The target is a SecB-like chaperone from an unclassified Rhodococcus. Its binding site combines an exposed beta strand, whose backbone is available for pairing, with a neighboring helical surface and several loops.

Target sequence: MSQIAGIHGVFTNDIRAEAHHPPLDGPFILENNVNVMGQLSGDEMLVTARYVVTATTDDEDYPETAWTVDFKTIGVWELNSDAEGISHEALQSFALGYGVTTLHPYARETVQNLTGRLGYPGATIEILLSPMMGEEDIEIADPDTFEAS

The starting design is a 63-residue minibinder: RRERRFDSPAEAFRYYLRIFRENFGPDDRPGEASLRRLFSRLPPDAAIAEEDGFVVFDVTRPR

Computed backbone of the complex, before any changes:
């Protein structure tokens, strides 16, 4: 039933990290921009998640950007069968479902590592790794009961 | 050419959930749960777009 046999590896590349100031004290507001793409390569699915994470001081009047990290986390999944019939949309839905959730812990480690190298206490991104949203926050209409197209 | 904009994370979730269910079976339900979790975490006014193979979204959670 599942088309996914497993994950072969996770890579991080195109790494850029910049400290815009000598180390500032927190607390910081973290902004996390994520660009996700699913691709097919033979019998494998590749998911690329680009993370651009920016830390800004928590100052109402004079916020300052402390650092920015920008990198790609890439996961490689093996398929159980030939990739016939997997549409572009299916690749994106896979990337958003399995891909980002699987890759996010690696991205968290990368951010922590890079920010530490920039002279800051290692930062932890947590938004995609929270195990729970409130049930109310998850109540999104089931497509089977409503067609919005 | 397929460009798609979504008015909300809920709309995006409904679209991708439908696609996921059409292409993946019951053994892939963990992927479905992860889709729900991802979109439920976004601000209600998050800009979500799909263009030329990329899905772009901003995740901003002040601490």
């Amino acid at each position: 039933m599942s088309q996914i046999a497993g994950i072969h590896g996770v890579f991080t590349n195109d790494i850029r990290a910049e400290a815009h100031h000598p180390p500032l004290d927190g607390p910081f507001i973290l902004e996390n921009n994520v660009n996700v793409m699913g691709q097919l390569s033979g019998d494998e699915m590749l998911v690329t998640a680009r993370y651009v994470v920016t830390a800004t001081t928590d100052d109402e009047d004079y916020p300052e950007t402390a650092w920015t990290v920008d990198f790609k986390t890439i996961g490689v999944w093996e398929l159980n069968s030939d990739a016939e019939g997997i549409s572009h949309e299916a690749l994106q839905s896979f990337a958003l479902g399995y891909g980002v959730t699987t890759l996010h812990p690696y991205a968290r480690e990368t951010v922590q590592n890079l920010t530490g190298r920039l002279g800051y206490p290692g930062a932890t991104i947590e938004i995609l790794l929270s195990p729970m949203m409130g049930e109310e926050d998850i109540e999104i209409a089931d497509p089977d009961t409503f067609e919005a197209s | 050419r397929r460009e798609r904009r979504f008015d909300s994370p809920a709309e995006a979730f409904r679209y991708y959930l439908r696609i996921f269910r059409e292409n993946f079976g019951p053994d892939d339900r963990p992927g479905e749960a992860s889709l729900r979790r991802l979109f439920s975490r976004l601000p209600p006014d998050a800009a979500i777009a799909e263009e030329d193979g990329f899905v772009v979204f901003d995740v901003t959670r002040p601490r």

Every complex described here is a computed model, and every binding outcome is a prediction drawn from such models, with nothing measured.

At the start, binder Val55, Phe57 and Val59, in and just beyond the third strand, form backbone hydrogen bonds with target Val36, Val34 and Asn32. The binder's two helices cover the target's helical stretch from Glu89 to Thr101. Each mutant is built on and compared with the current lead, the best design so far. All mutations are in the binder.

Val59Leu + Pro62Met is a better predicted binder and becomes the current lead. Leu59 keeps the backbone bond to target Asn32 and exchanges contact with target Ile127 for Val34 and Leu128. Further along this terminal loop, Met62 reaches target Ile29, where proline had no steady partner. Added hydrophobic packing at either position could explain the gain.

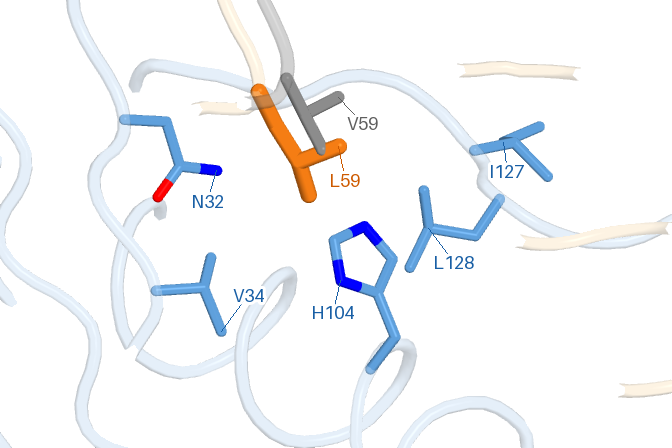
Val59Leu beside target Asn32, Val34 and Leu128, with the old side chain gray, the new one orange and target residues blue. Throughout, dashed lines are the polar contacts of just the one model drawn; only those that persist from model to model count as bonds in the text.

Arg36Trp + Leu38Ile + Phe54Leu gives a poorer predicted binder. In the second helix, position 36 moves from target Ile140 and Ala141 to Met133, while Ile38 keeps target Leu96 and Val100 but loses Leu128. On the strand, Leu54 gives up target Met37. Thinner packing may be responsible, since even isomers such as leucine and isoleucine fill space differently.

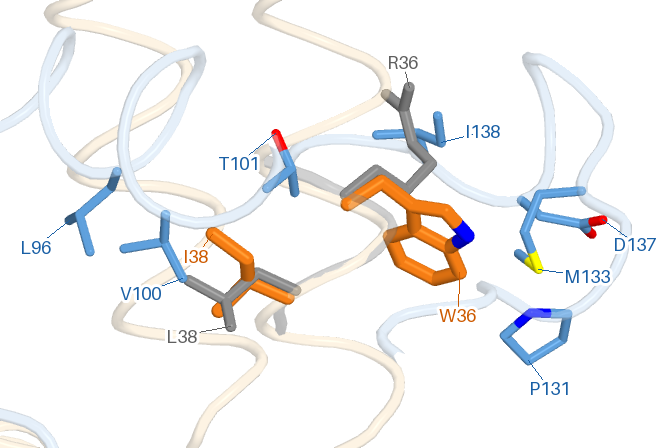
Arg36Trp + Leu38Ile near target Leu96, Val100 and Met133, with the old binder overlaid on the new pose.

Thr60Ser + Met62Leu yields a better predicted binder, and both mutations are carried forward. Thr60 only grazed target Leu30, whereas serine lies against target Glu31 and hydrogen bonds to the Asn32 backbone. Position 62 shifts from target Ile29 to Glu126 and Leu128. The binder's tail now touches both strand and loop, which may anchor it more securely.

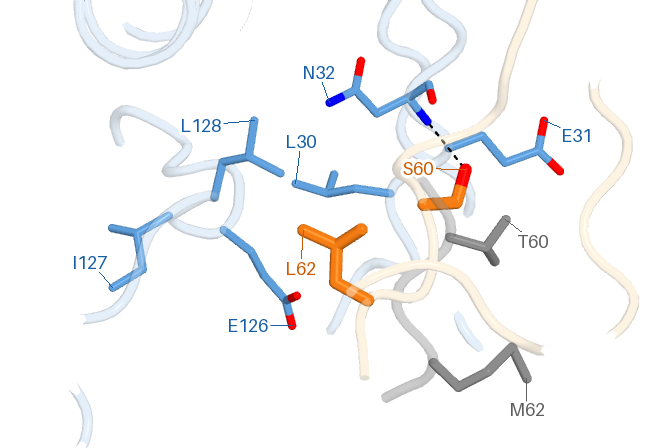
Thr60Ser + Met62Leu near target Glu31, Asn32, Glu126 and Leu128, with the old binder overlaid on the new pose.

With Val56Pro + Leu62Val, the design is a poorer predicted binder. Val56 rested on target Asn35, which proline hardly reaches, and the shorter Val62 retains target Glu126 but loses Leu128. Proline also lacks a backbone amide hydrogen and generally fits strands badly, so it may disturb the pairing segment.

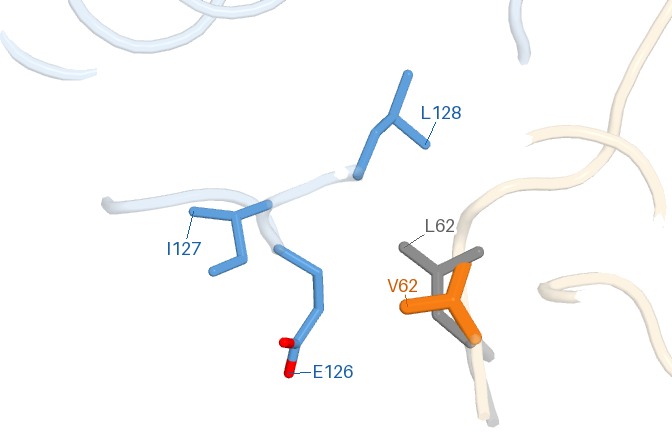
Leu62Val beside target Glu126, Ile127 and Leu128.

Gly53Tyr + Val56Thr is a comparable predicted binder, so the current lead stays. In the loop before the third strand, Tyr53 preserves the backbone bond to target Gln92 and adds packing against Met37 and His88. Thr56 replaces packing on target Asn35 with a hydrogen bond. New contacts do not necessarily bring a net gain.

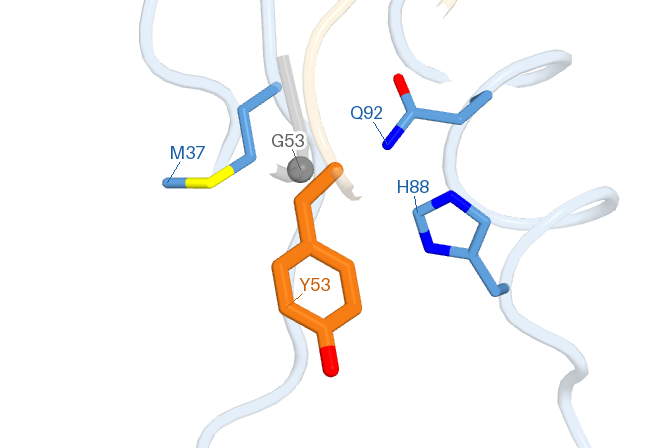
Gly53Tyr beside target Met37, His88 and Gln92.

Phe13Glu + Arg63Tyr makes a far poorer predicted binder. In the first helix, Phe13 lay against target Pro143, but glutamate finds no lasting contact. Terminal Tyr63 gains target Leu30, while other binder contacts with target Ile140, Pro143 and Phe146 disappear. Replacing a hydrophobic ring with a charge plausibly costs more than the tail gains.

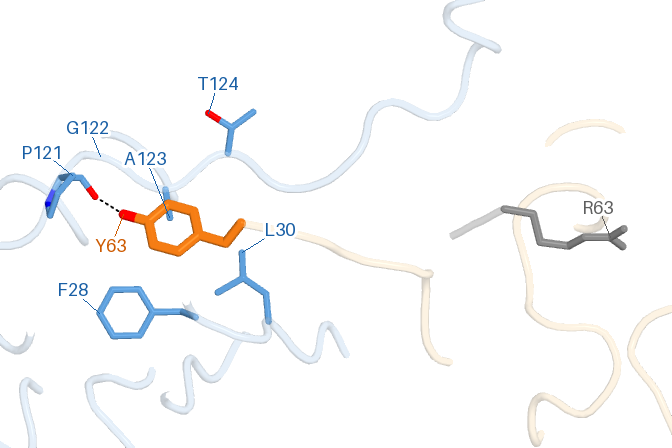
Arg63Tyr near target Phe28 and Leu30, with the old binder overlaid on the new pose.

The mutant Arg2Asn + Phe20Leu + Phe39Asp is also a far poorer predicted binder. Arg2 had little contact to lose. Leu20, in the first helix, holds target Ser93 but no longer reaches Tyr98, and position 39, in the second, leaves target Leu96 for Phe146. Removing two aromatic rings probably weakens the cover over the target's helical surface.

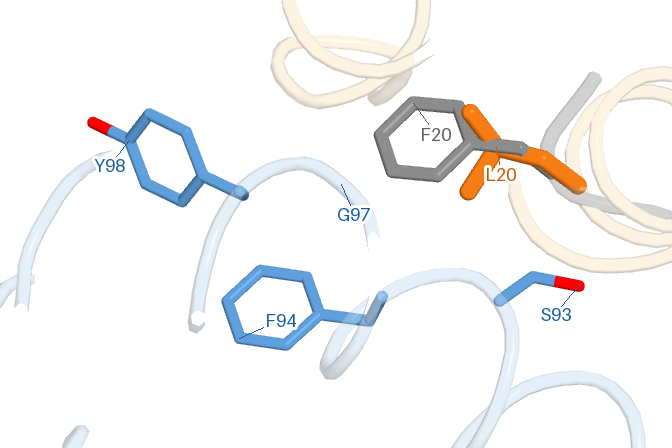
Phe20Leu beside target Ser93, Phe94, Gly97 and Tyr98.

Leu35Val + Phe54Leu + Asp58Leu produces a far poorer predicted binder. In the current lead, Leu35 sits on target Leu96 and Gly97, Phe54 spans target Asn35 to Met37, and Asp58 makes only marginal contact. The mutant cannot be placed reliably, so its contacts are unknown, although shrinking two packing residues is a possible cause.

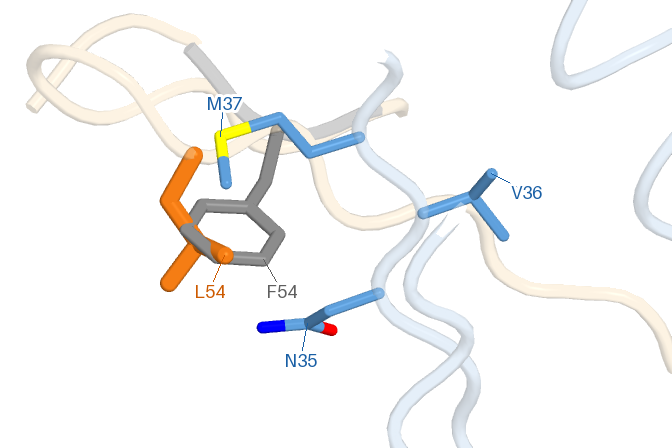
Phe54Leu near target Asn35, Val36 and Met37, with the mutant overlaid on the earlier design's pose.

Phe20Val + Phe24Tyr + Arg63Ser is a poorer predicted binder. Val20 loses target Tyr98 and scarcely meets Ser93. One helical turn away, Tyr24 gains target Met1 and a hydrogen bond to the Ala90 backbone, but surrenders Gln3 and Phe94. Position 63 contributes little before or after. The new polar bond apparently cannot repay the lost aromatic packing.

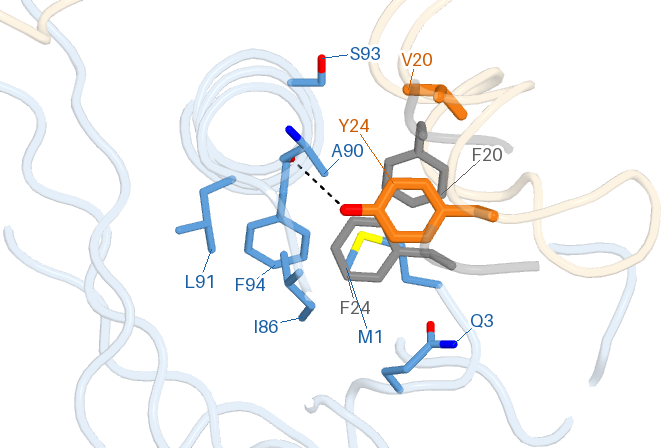
Phe20Val + Phe24Tyr beside target Met1, Ala90, Ser93 and Phe94.

Introducing Phe24Lys + Arg41Lys gives a far poorer predicted binder. Lys24 keeps target Phe94 but loses Gln3 and Ala90. In the second helix, Lys41 preserves the salt bridge to target Glu126, yet lacks arginine's hydrogen bonds to the target backbone at Ile127 and Leu128. That difference may matter, because lysine matches arginine's charge without its broad array of hydrogen bond donors.

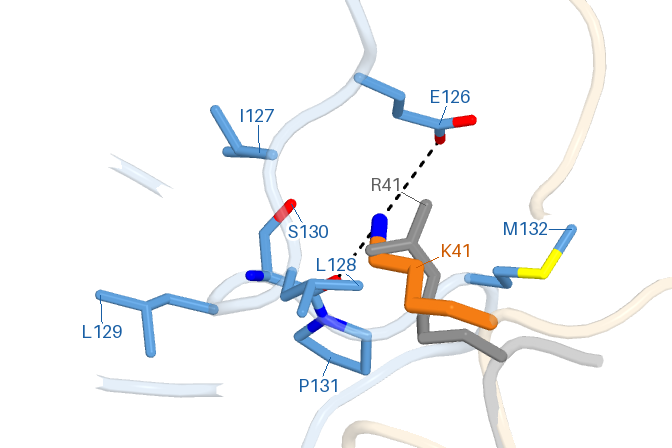
Arg41Lys beside target Glu126, Ile127 and Leu128.

Phe39His + Phe54Leu + Arg61Ile comes out as a far poorer predicted binder. Phe39 covered target Leu96 and Phe54 lay along the target strand, while Arg61 only brushed target Ile29. No dependable pose emerges to explain the result, so the loss of the two phenyl rings remains only a suspected cause.

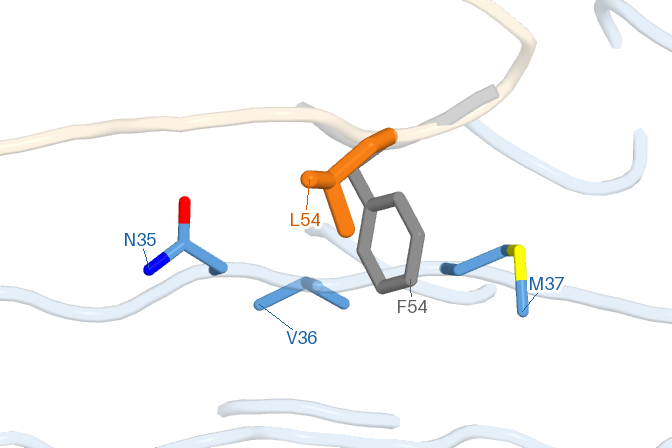
Phe54Leu beside target Asn35, Val36 and Met37.

With Phe13Tyr + Ser60Tyr, the result is again a far poorer predicted binder. Position 13 moves from target Pro143 to Ile140. Tyr60 meets target Glu126, abandoning serine's contact with Glu31 and its bond to the Asn32 backbone. Position 60 may need a small side chain, though the added hydroxyl at 13 could also contribute.

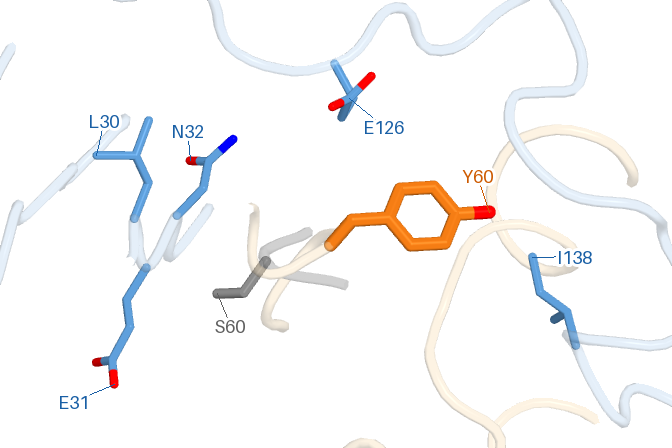
Ser60Tyr beside target Glu31, Asn32 and Glu126.

Asp28Asn + Ser34Leu + Arg37Ala is a better predicted binder and becomes the current lead. In the second helix, Ser34 touched only target Thr101, whereas leucine also covers Gly97 and Tyr98. Ala37 largely releases target Leu129. Loop residue Asn28 keeps a hydrogen bond to target Tyr98 and trades Ser2 and Gln3 for Met1, and the backbone of binder Gly31 gains a bond to the same tyrosine. Fuller packing around that ring is a plausible explanation, but no single mutation can be credited.

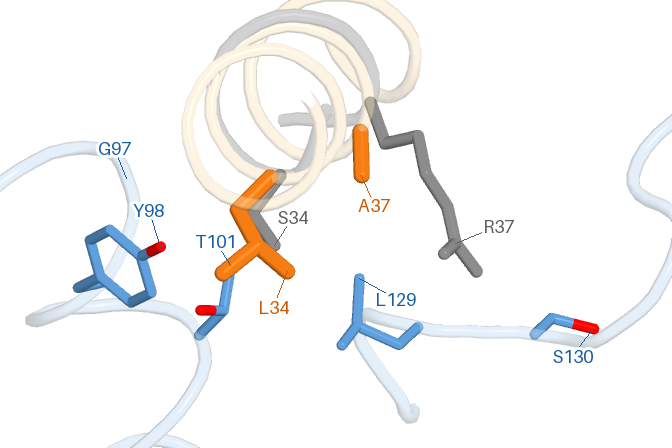
Ser34Leu + Arg37Ala beside target Gly97, Tyr98, Thr101 and Leu129.

Gly31Asn + Val55Ala gives a far poorer predicted binder, with a shifted pose. Asn31 bonds to target Gly97 and Thr101 instead of Tyr98, which binder Asn28 and Leu34 also lose. Ala55 forfeits both the backbone pairing with target Val36 and the packing against Gln92 and Leu96. Either added bulk at 31 or missing bulk at 55 could unseat the binder.

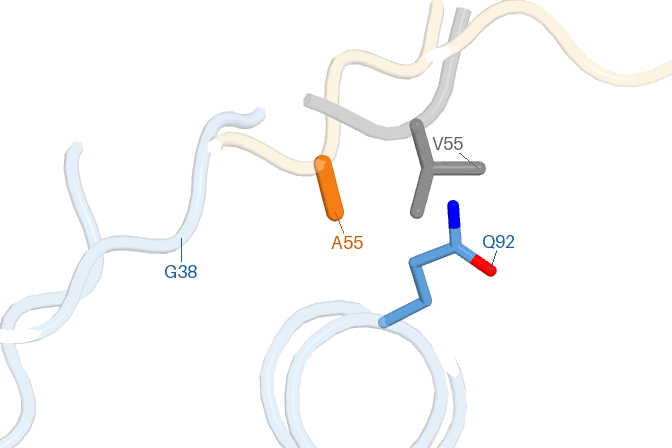
Val55Ala near target Gly38 and Gln92, with the old binder overlaid on the new pose.

The mutant Phe20Asp + Leu35Trp + Ala37Phe is a far poorer predicted binder. Phe20 contacted target Ser93 and Tyr98, Leu35 fitted against target Leu96 and Gly97, and Ala37 lay at the fringe. The mutant's placement is too uncertain to assign contacts. Burying a charge and crowding the second helix with large rings are both possible penalties.

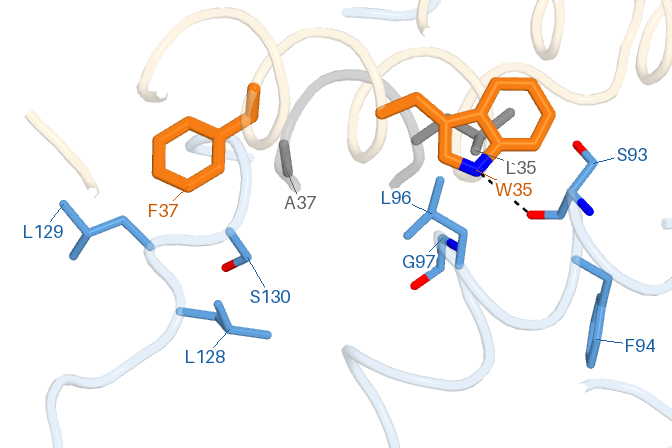
Leu35Trp + Ala37Phe with target Leu96, Gly97 and Leu129.

Phe54Leu + Val55Trp likewise makes a far poorer predicted binder. Leu54 loses target Val36, while Trp55 keeps valine's interactions and adds packing on that residue. Further along, however, binder Val56 loses target Asn35, and binder Phe57 loses target Val34 and Val100. The bulky indole may be accommodated at the expense of the rest of the strand.

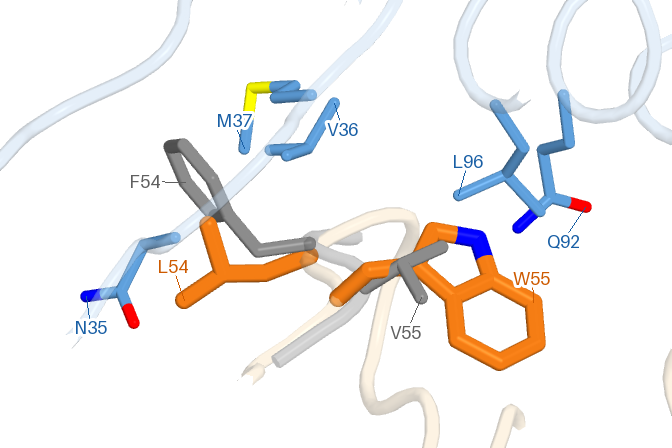
Phe54Leu + Val55Trp beside target Asn35, Val36, Met37, Gln92 and Leu96.

Phe57Trp + Asp58Tyr yields a far poorer predicted binder. Phe57 paired with the backbone of target Val34 and nestled among Val34, Val36, Leu96 and Val100, whereas Asp58 hardly engaged the target. Tryptophan may be too large for this hydrophobic patch, but there is no trustworthy pose to confirm it.

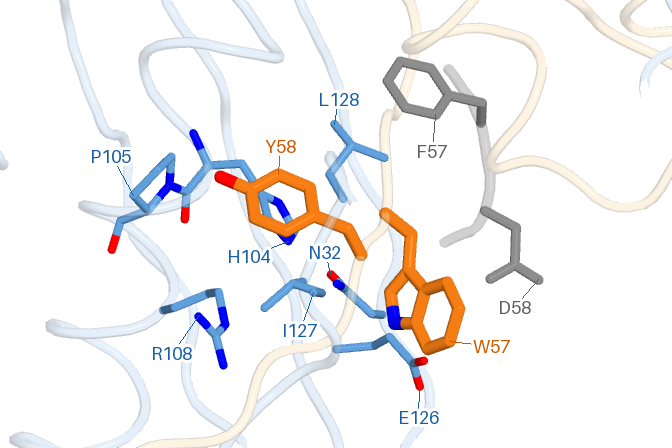
Phe57Trp + Asp58Tyr near target Asn32, His104 and Ile127, with the mutant overlaid on the earlier design's pose.

The best design overall carries Asp28Asn + Ser34Leu + Arg37Ala + Val59Leu + Thr60Ser + Pro62Leu. It is a far better predicted binder than the starting design, and its interface is modelled with confidence.

Final sequence: RRERRFDSPAEAFRYYLRIFRENFGPDNRPGEALLRALFSRLPPDAAIAEEDGFVVFDLSRLR

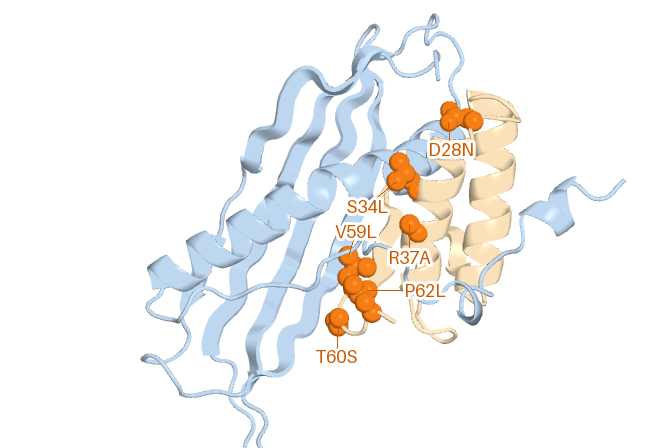
The whole final complex, with the target pale blue, the binder pale orange and side chains that differ from the start as orange spheres.

For this target, the predictions favor a binder that pairs with the exposed strand and covers the adjacent helical surface with well-fitted hydrophobic side chains. Because the mutations came in groups, the preferences at individual positions are inferences. Binder Val55, Phe57 and Leu59 carry the backbone pairing with target Val36, Val34 and Asn32, with a compact branched side chain favored at 55, a phenyl ring at 57 and leucine at 59. Binder Phe54 lies alongside, and every mutant with leucine there fares worse. In the tail, the favored combination is a small hydrogen bonding residue at 60 and leucine at 62.

Over target Ala90 to Thr101, the predictions favor phenylalanine at binder positions 20, 24 and 39 and leucine at 34, 35 and 38. Binder Asn28 and Gly31 supply hydrogen bonds to target Tyr98, binder Phe13 covers target Ile140, and binder Arg41 engages both target Glu126 and the neighboring backbone. The changes to avoid are charged or smaller replacements for the interface phenylalanines, tryptophan at 35, 55 or 57, alanine at 55, and proline within the pairing strand.